# Recognition of a Tegunavirus protein by a designed nanobody

The target is the modifier of suppressor tRNAs from Tegunavirus, or possibly one domain of it. Its site spans a helix, a loop and the strand that follows, together with a second loop. The binder is a 123-residue nanobody (VHH), numbered sequentially along its chain.

Target sequence: MFNREDIVSVVLTQDEFEDILYNPSLTIVQKENTLPGFHLTSLYVYDSPESKKVSYSVYREITVDGAHYYKVR

Starting nanobody: QVQLVETGGGLVQAGGSLRLSCVASGGTSSIKNMGWFRQAPGKERDFVAGIRTRGGPPYYQDSVKGRFTISRDNAKNTVYLQMNSLKPEDTAVYYCKALVLEDDGDGIFVNVWGRGTLVTVSS

Structure prediction before any mutation:
Amino acid sequence: MFNREDIVSVVLTQDEFEDILYNPSLTIVQKENTLPGFHLTSLYVYDSPESKKVSYSVYREITVDGAHYYKVR
Amino acid sequence: QVQLVETGGGLVQAGGSLRLSCVASGGTSSIKNMGWFRQAPGKERDFVAGIRTRGGPPYYQDSVKGRFTISRDNAKNTVYLQMNSLKPEDTAVYYCKALVLEDDGDGIFVNVWGRGTLVTVSS
């Protein structure tokens, strides 16, 4: 039985986010979403270059309060 | 805008060596990593080796570990791929890639690719 509340997010530091983004061996698809006072960078990390299956995702959310980083499996 | 130019490809016999160079120009302070990918005929482009501009250990595809060495010359914004003990299965077009942060602070991360350099390893 599957429940969407089994999806877990983990807070990251900026350095942890950059460790993923700057890793040249990872296959990452980047998307940006920008609204007034809000900027979201989404990184979708894939199992391999040939795969269409996302292994996990990582986010940078910038608001008036600053930057927040998190990972979702 | 960041531009990448690869050199050093060519024809070599199995067991031989080649050294590839990738020179980055334009906006190079915005580069966050650089690396090498390769594409054999009929295959997708595969990661070979890469390095972060902030330092740390290089990354290698398992099939090239111990044979290939990536290094970076910060003063010249140049990345090298020393390829030793070459095999026919290393035959491919080798592409340099850089991850670039455009417009610091509002940061969009983009991949910049070079035009590629052909490496042919004959048996």

On the target, the helix presents Asp19, Leu21 and Tyr22, the first loop runs from Asn23 to Leu26, the strand carries Gln30 and Glu32, and the second loop includes Pro49 and Glu50. The starting binder surrounds Tyr22 with its own Lys32, Arg52, Arg54, Leu99 and Phe109, while its Phe47 and Tyr59 lie against the first loop.

No affinity measurements support this account; structures and outcomes alike are predictions. Each variant is compared with its parent, the best design so far.

## 1. P58L + D106S + N111Q

This variant ranks better and becomes the parent. Binder position 58, in CDR2, makes no lasting contact as proline or leucine. In CDR3, Ser106 grazes target Glu32 where aspartate grazed His39, and the longer Gln111 just reaches target Leu26 and Ile28.

The larger changes lie in the framework: Phe37 now packs against target Pro49, Glu44 hydrogen-bonds to Ser48, and the Arg45 backbone bonds to Glu50. Some contacts with target Asp15, Asp19 and Leu21 disappear. Removing a negative charge may suit this acidic surface, but no substitution can be credited individually.

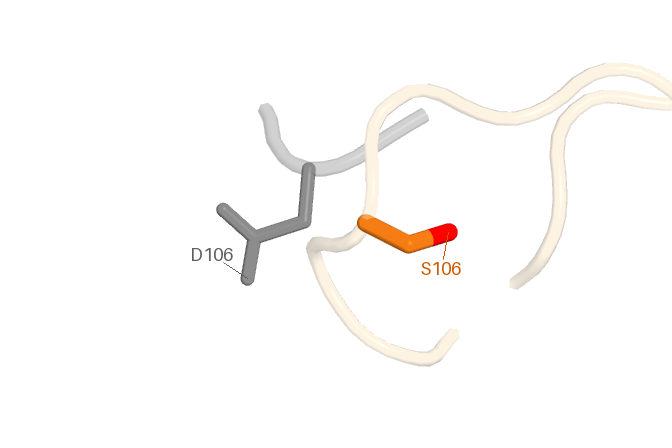
D106S, with the old binder laid onto the new pose and no target residue near enough to draw; close-ups show old side chains in gray, new ones in orange and target residues in blue. Here and below, any dashes link polar atoms that lie close in one sampled model; the discussion ignores those that don't recur across predictions.

## 2. N33Y

Predicted affinity falls sharply. In the parent, CDR1 Asn33 hydrogen-bonds to the backbone of target Tyr22 and rests on Pro24. The variant yields no reliable binding geometry, probably because a bulky ring cannot replace a short amide so close to the target's main chain.

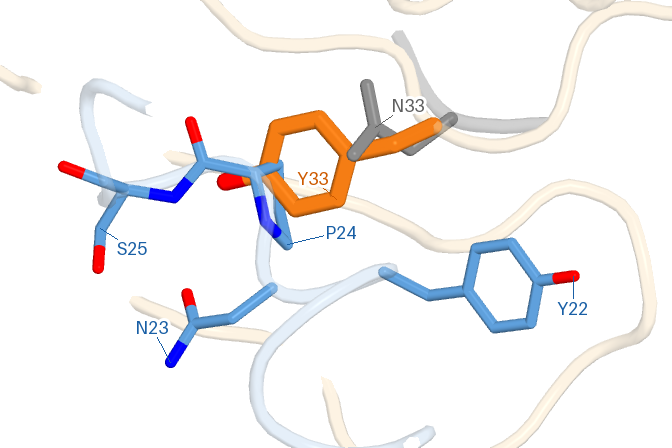
N33Y laid onto the parent's pose, with target Tyr22, Asn23, Pro24 and Ser25.

## 3. R54K + S106R + G107E

The combination is predicted to be neutral, and the parent stays. Binder Lys54 forms a salt bridge to target Glu18, where the parent's arginine has no steady partner. Arg106 only brushes target His39, and Glu107 lacks the backbone hydrogen bond that glycine makes to target Gln30. Packing returns at target Leu21 and Ser25, while the framework loses contacts with Ser48 and Pro49. These changes may simply cancel.

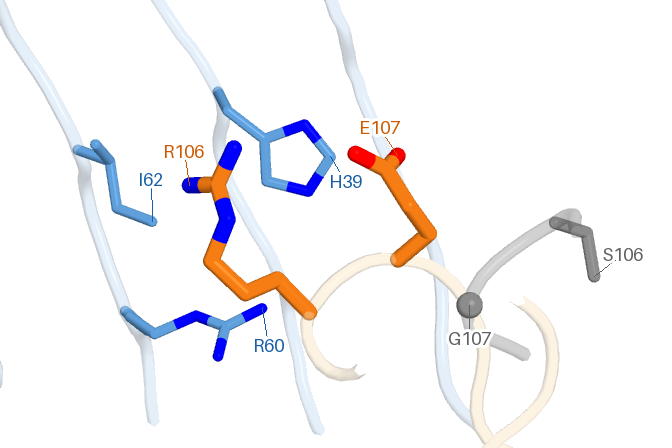
G107E and S106R, with target His39, Arg60 and Ile62.

## 4. K32A + L99F + F109L

This variant underperforms badly in silico and cannot be placed confidently on the target. All three original binder residues pack against target Tyr22, and Phe109 also covers Leu21. Shortening one side chain, enlarging another and removing a ring plausibly spoils the fit around the tyrosine, although the individual effects are unresolved.

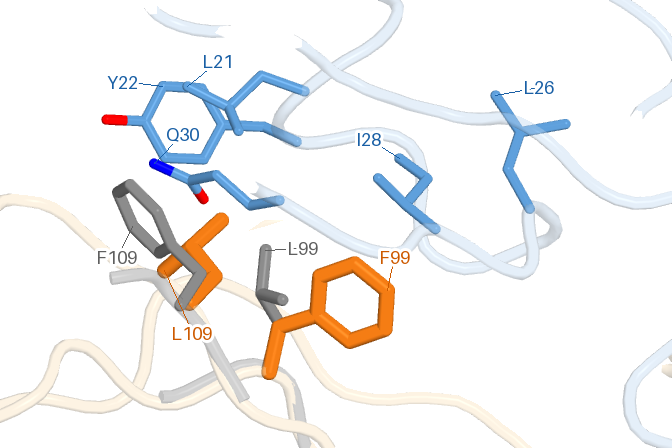
F109L and L99F, with target Leu21, Tyr22, Leu26, Ile28 and Gln30.

## 5. N33D + S106V + I108V

A large predicted loss follows, again without a dependable pose. Aspartate keeps the size of binder Asn33 but cannot donate its side-chain hydrogen bond to the target backbone. Valine shortens binder Ile108, which packs on target Glu32, and replaces the barely engaged Ser106. The missing donor is a reasonable suspect, though it is not tested alone.

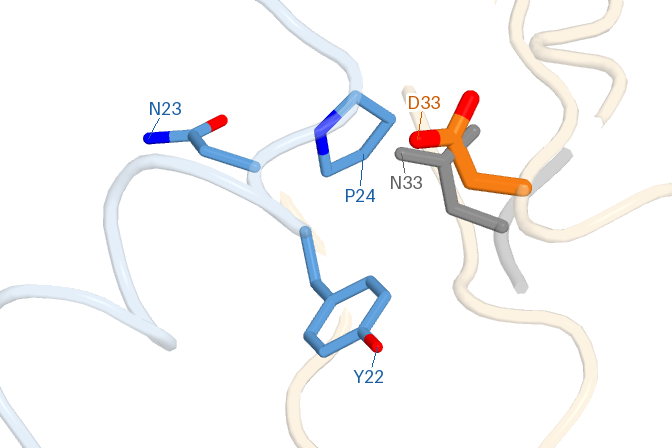
N33D, with target Tyr22, Asn23 and Pro24.

## 6. G50F

The substitution is predicted to be strongly deleterious. Binder Gly50, in CDR2, lies just within reach of target Pro24, and with phenylalanine no convincing complex emerges. The absence of a side chain probably leaves room that the target loop needs.

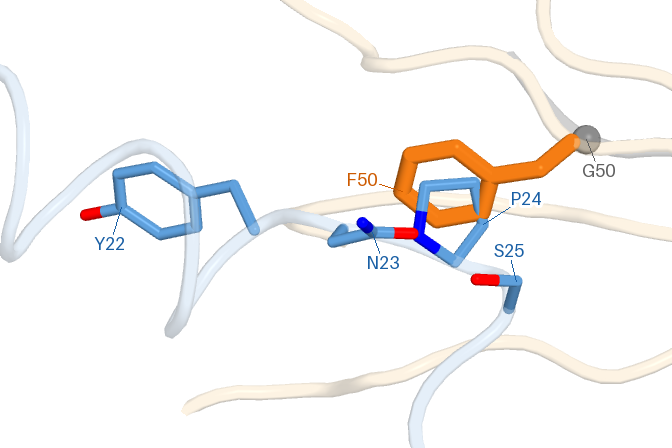
G50F laid onto the parent's pose, with target Tyr22, Asn23, Pro24 and Ser25.

## 7. F109H

Predicted affinity rises markedly, and this variant becomes the parent. Binder His109 preserves the phenylalanine's packing on target Leu21 and Tyr22 and its backbone hydrogen bond to Gln30, then adds a side-chain bond to that glutamine. Binder Gln111 also gains a hydrogen bond to the backbone of target Ile28. Imidazole seems well suited to this boundary between nonpolar and polar surface, offering a flat face for packing and nitrogens for bonding.

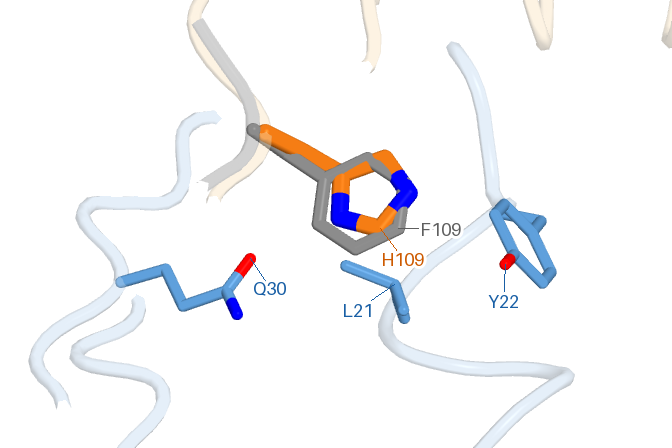
F109H, with target Leu21, Tyr22 and Gln30.

## 8. M34T + I108L + H109Y

The variant ranks far worse. Binder Tyr109 retains the packing and backbone bond, but exchanges histidine's side-chain bond to target Gln30 for one to Tyr22. Leu108 only skims target Gln30 and Glu32, whereas isoleucine packs on Glu32. Binder position 34 remains marginal to target Pro24, and Arg45 stops packing on Pro49. The weakened CDR3 contacts with the strand offer a likely explanation.

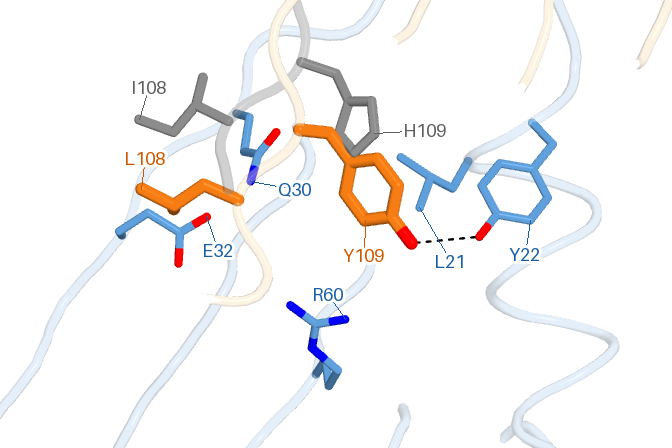
H109Y and I108L, with target Leu21, Tyr22, Gln30, Glu32 and Arg60.

## 9. E102V + I108L + H109Y

Here too the predicted loss is large. Binder position 102 has no steady target contact before or after. Leu108 again loosens from target Glu32, and Tyr109, though packing on Gln30, bonds through its side chain to Tyr22 instead. Framework contacts with target Ser48 and Pro49 also lapse. Suspicion falls on the two substitutions shared with the previous variant.

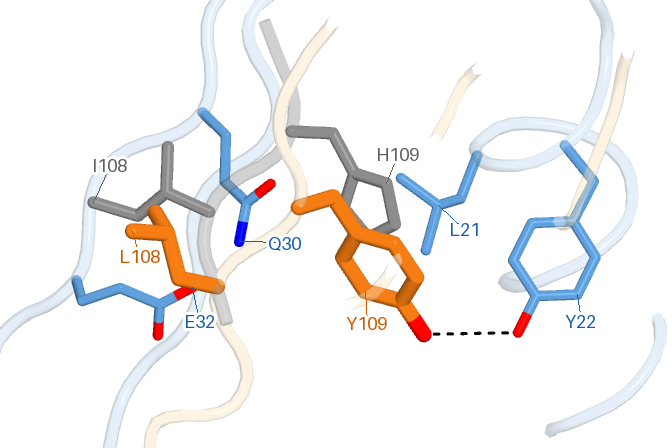
H109Y and I108L, with target Leu21, Tyr22, Gln30 and Glu32.

## 10. M34T

Alone, this substitution leaves the ranking essentially unchanged and is not retained. Methionine and threonine at this CDR1 position both barely reach target Pro24. The result points to the CDR3 pair as the source of the predicted loss in variant 8.

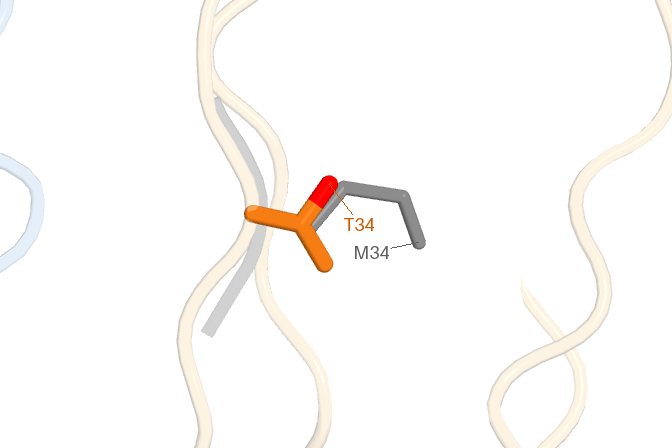
M34T, with no target residue near enough to draw.

## 11. I51F

The variant underperforms in silico. Either residue at this CDR2 position merely grazes target Pro24. Binder Arg52 and Arg54 gain backbone partners in target Asp19 and Asp15, but the framework lets go of Ser48 and Pro49. The larger ring may shift the binder toward the helix at the expense of the second loop.

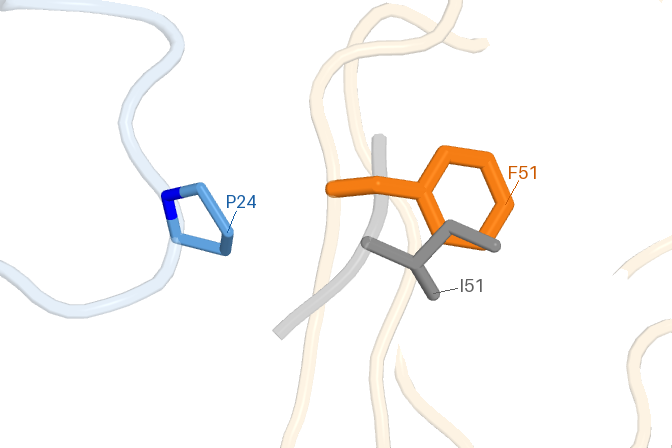
I51F, with target Pro24.

## 12. K32R

This substitution brings a predicted gain and is carried forward. Binder Arg32 packs on target Tyr22 just as lysine does, so the contacts do not explain the difference. A planar guanidinium group may lie more favorably against the aromatic ring while preserving the positive charge.

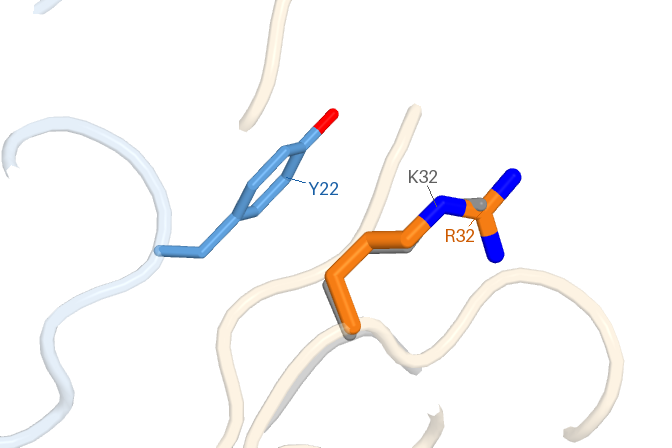
K32R, with target Tyr22.

## 13. G56N + I108L + H109Y

Predicted affinity drops steeply. Binder position 56, in CDR2, has no lasting partner as either residue. Leu108 packs on target Gln30 instead of Glu32, Tyr109 again gives up the side-chain bond to Gln30, and binder Leu99 loses target Leu21. The CDR3 pair thus fares poorly alongside Arg32 as well.

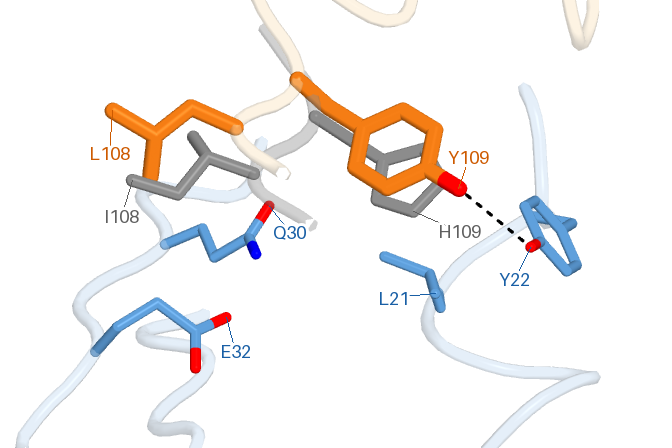
H109Y and I108L, with target Leu21, Tyr22, Gln30 and Glu32.

## 14. H109Y

Tyrosine alone ranks worse, though by less than in the combinations. Its new hydrogen bond to target Tyr22 apparently fails to repay the side-chain bond lost at Gln30. Binder Ile108 gains packing on target Gln30, while Leu99 loses Leu21. The milder result suggests that I108L adds a penalty, although that substitution is not isolated.

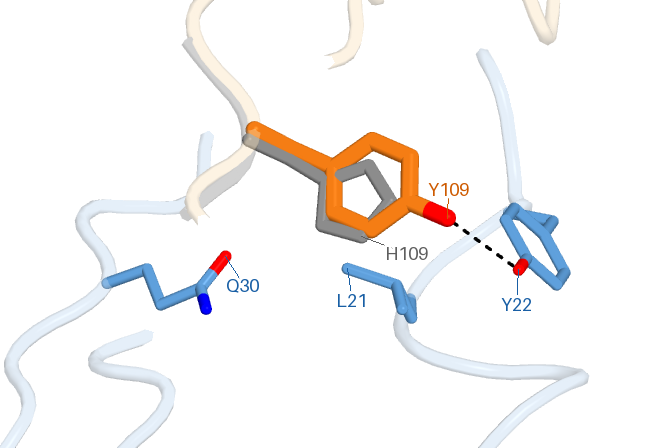
H109Y, with target Leu21, Tyr22 and Gln30.

## 15. I108L + H109Y + Q111E

This combination is predicted to be highly deleterious and gives no trustworthy pose. Besides the familiar pair, it places a negative charge at binder position 111, where glutamine lightly touches target Leu26, Thr27 and Ile28. A carboxylate may be unwelcome beside this uncharged stretch, but its effect cannot be separated from the others.

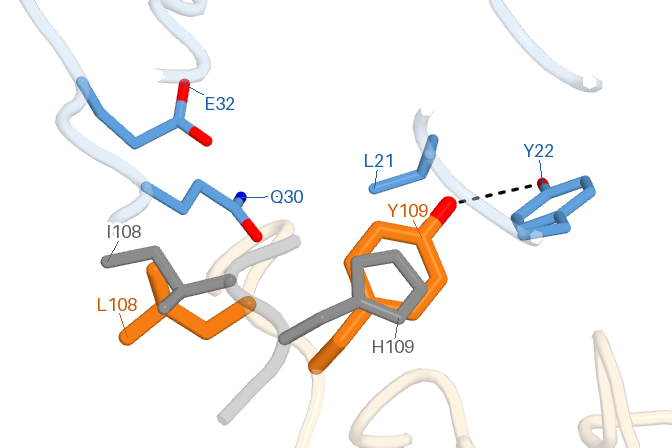
H109Y and I108L, with target Leu21, Tyr22, Gln30 and Glu32.

## 16. H109L

Leucine produces a large predicted loss. Binder Leu109 still packs on target Leu21 and Tyr22 and keeps the backbone bond to Gln30, but its side chain cannot hydrogen-bond. Binder Leu99 also loses target Leu21. Together with phenylalanine and tyrosine, this suggests that packing alone is insufficient and that Gln30 is the preferred polar partner.

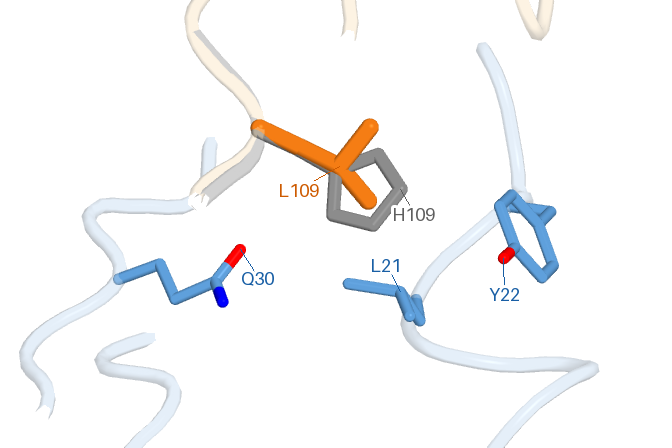
H109L, with target Leu21, Tyr22 and Gln30.

## 17. T53F

The ranking holds level, and the parent is kept. Neither side chain at this CDR2 position steadily contacts the target, which probably explains why the extra bulk is tolerated. A new hydrogen bond from binder Lys97 to the backbone of target Leu26 brings no evident advantage.

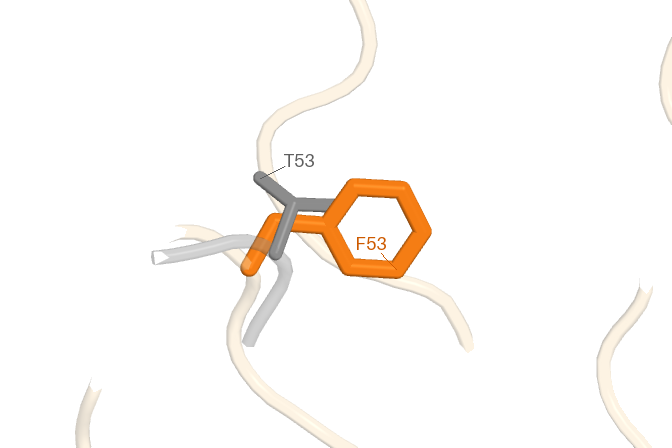
T53F, with no target residue near enough to draw.

## 18. G107L

This substitution is predicted to be neutral and is not adopted. Binder Leu107 keeps glycine's hydrogen bond to target Gln30, and neighboring Ile108 gains packing there. Because the bond uses the binder's backbone, it seems to have no particular need for glycine.

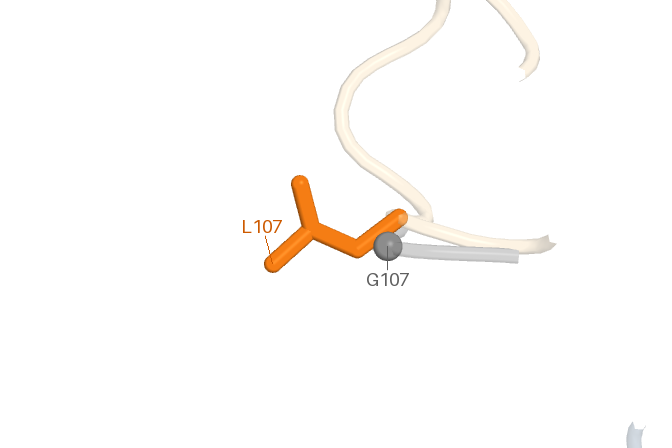
G107L, with no target residue near enough to draw.

## What the target wants from a binder

The best design is variant 12, carrying K32R + P58L + D106S + F109H + N111Q. It ranks far better than the starting nanobody, and its interface is modelled with confidence.

Final nanobody: QVQLVETGGGLVQAGGSLRLSCVASGGTSSIRNMGWFRQAPGKERDFVAGIRTRGGPLYYQDSVKGRFTISRDNAKNTVYLQMNSLKPEDTAVYYCKALVLEDDGSGIHVQVWGRGTLVTVSS

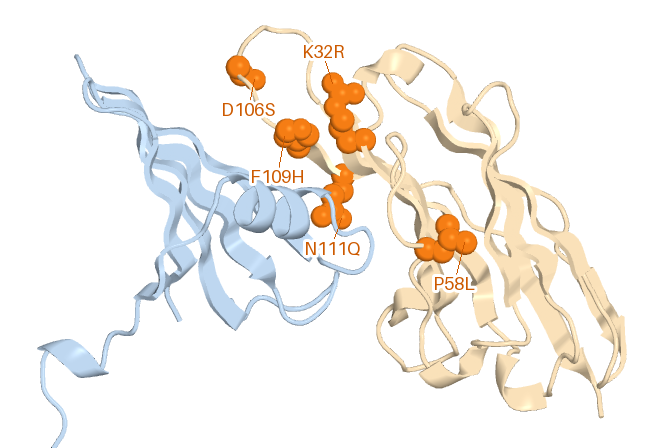
The final complex, with the target in pale blue, the binder in pale orange and side chains that differ from the start as orange spheres.

The predictions favor a binder that encloses target Tyr22 and Leu21 while hydrogen-bonding to Gln30. Histidine at binder position 109 serves both purposes and outperforms phenylalanine, tyrosine and leucine in silico. Arginine is preferred to lysine at binder position 32, beside Tyr22. Near target Pro24, the models favor a compact donor, asparagine, at binder position 33 and glycine at 50. Binder Leu99 and Ile108 supply aliphatic packing on the helix and strand.

In the final model, binder Arg52 and Arg45 form salt bridges with target Asp19 and Glu50, while framework Phe37, Phe47 and Trp113 cover the prolines of the two target loops. Their individual importance is untested.

The predictions disfavor large rings at binder positions 33, 50 and 51, loss of the side-chain bond to target Gln30 and, less certainly, leucine at binder position 108. Binder positions 34, 53 and 107 tolerate the single substitutions tried, without predicted benefit.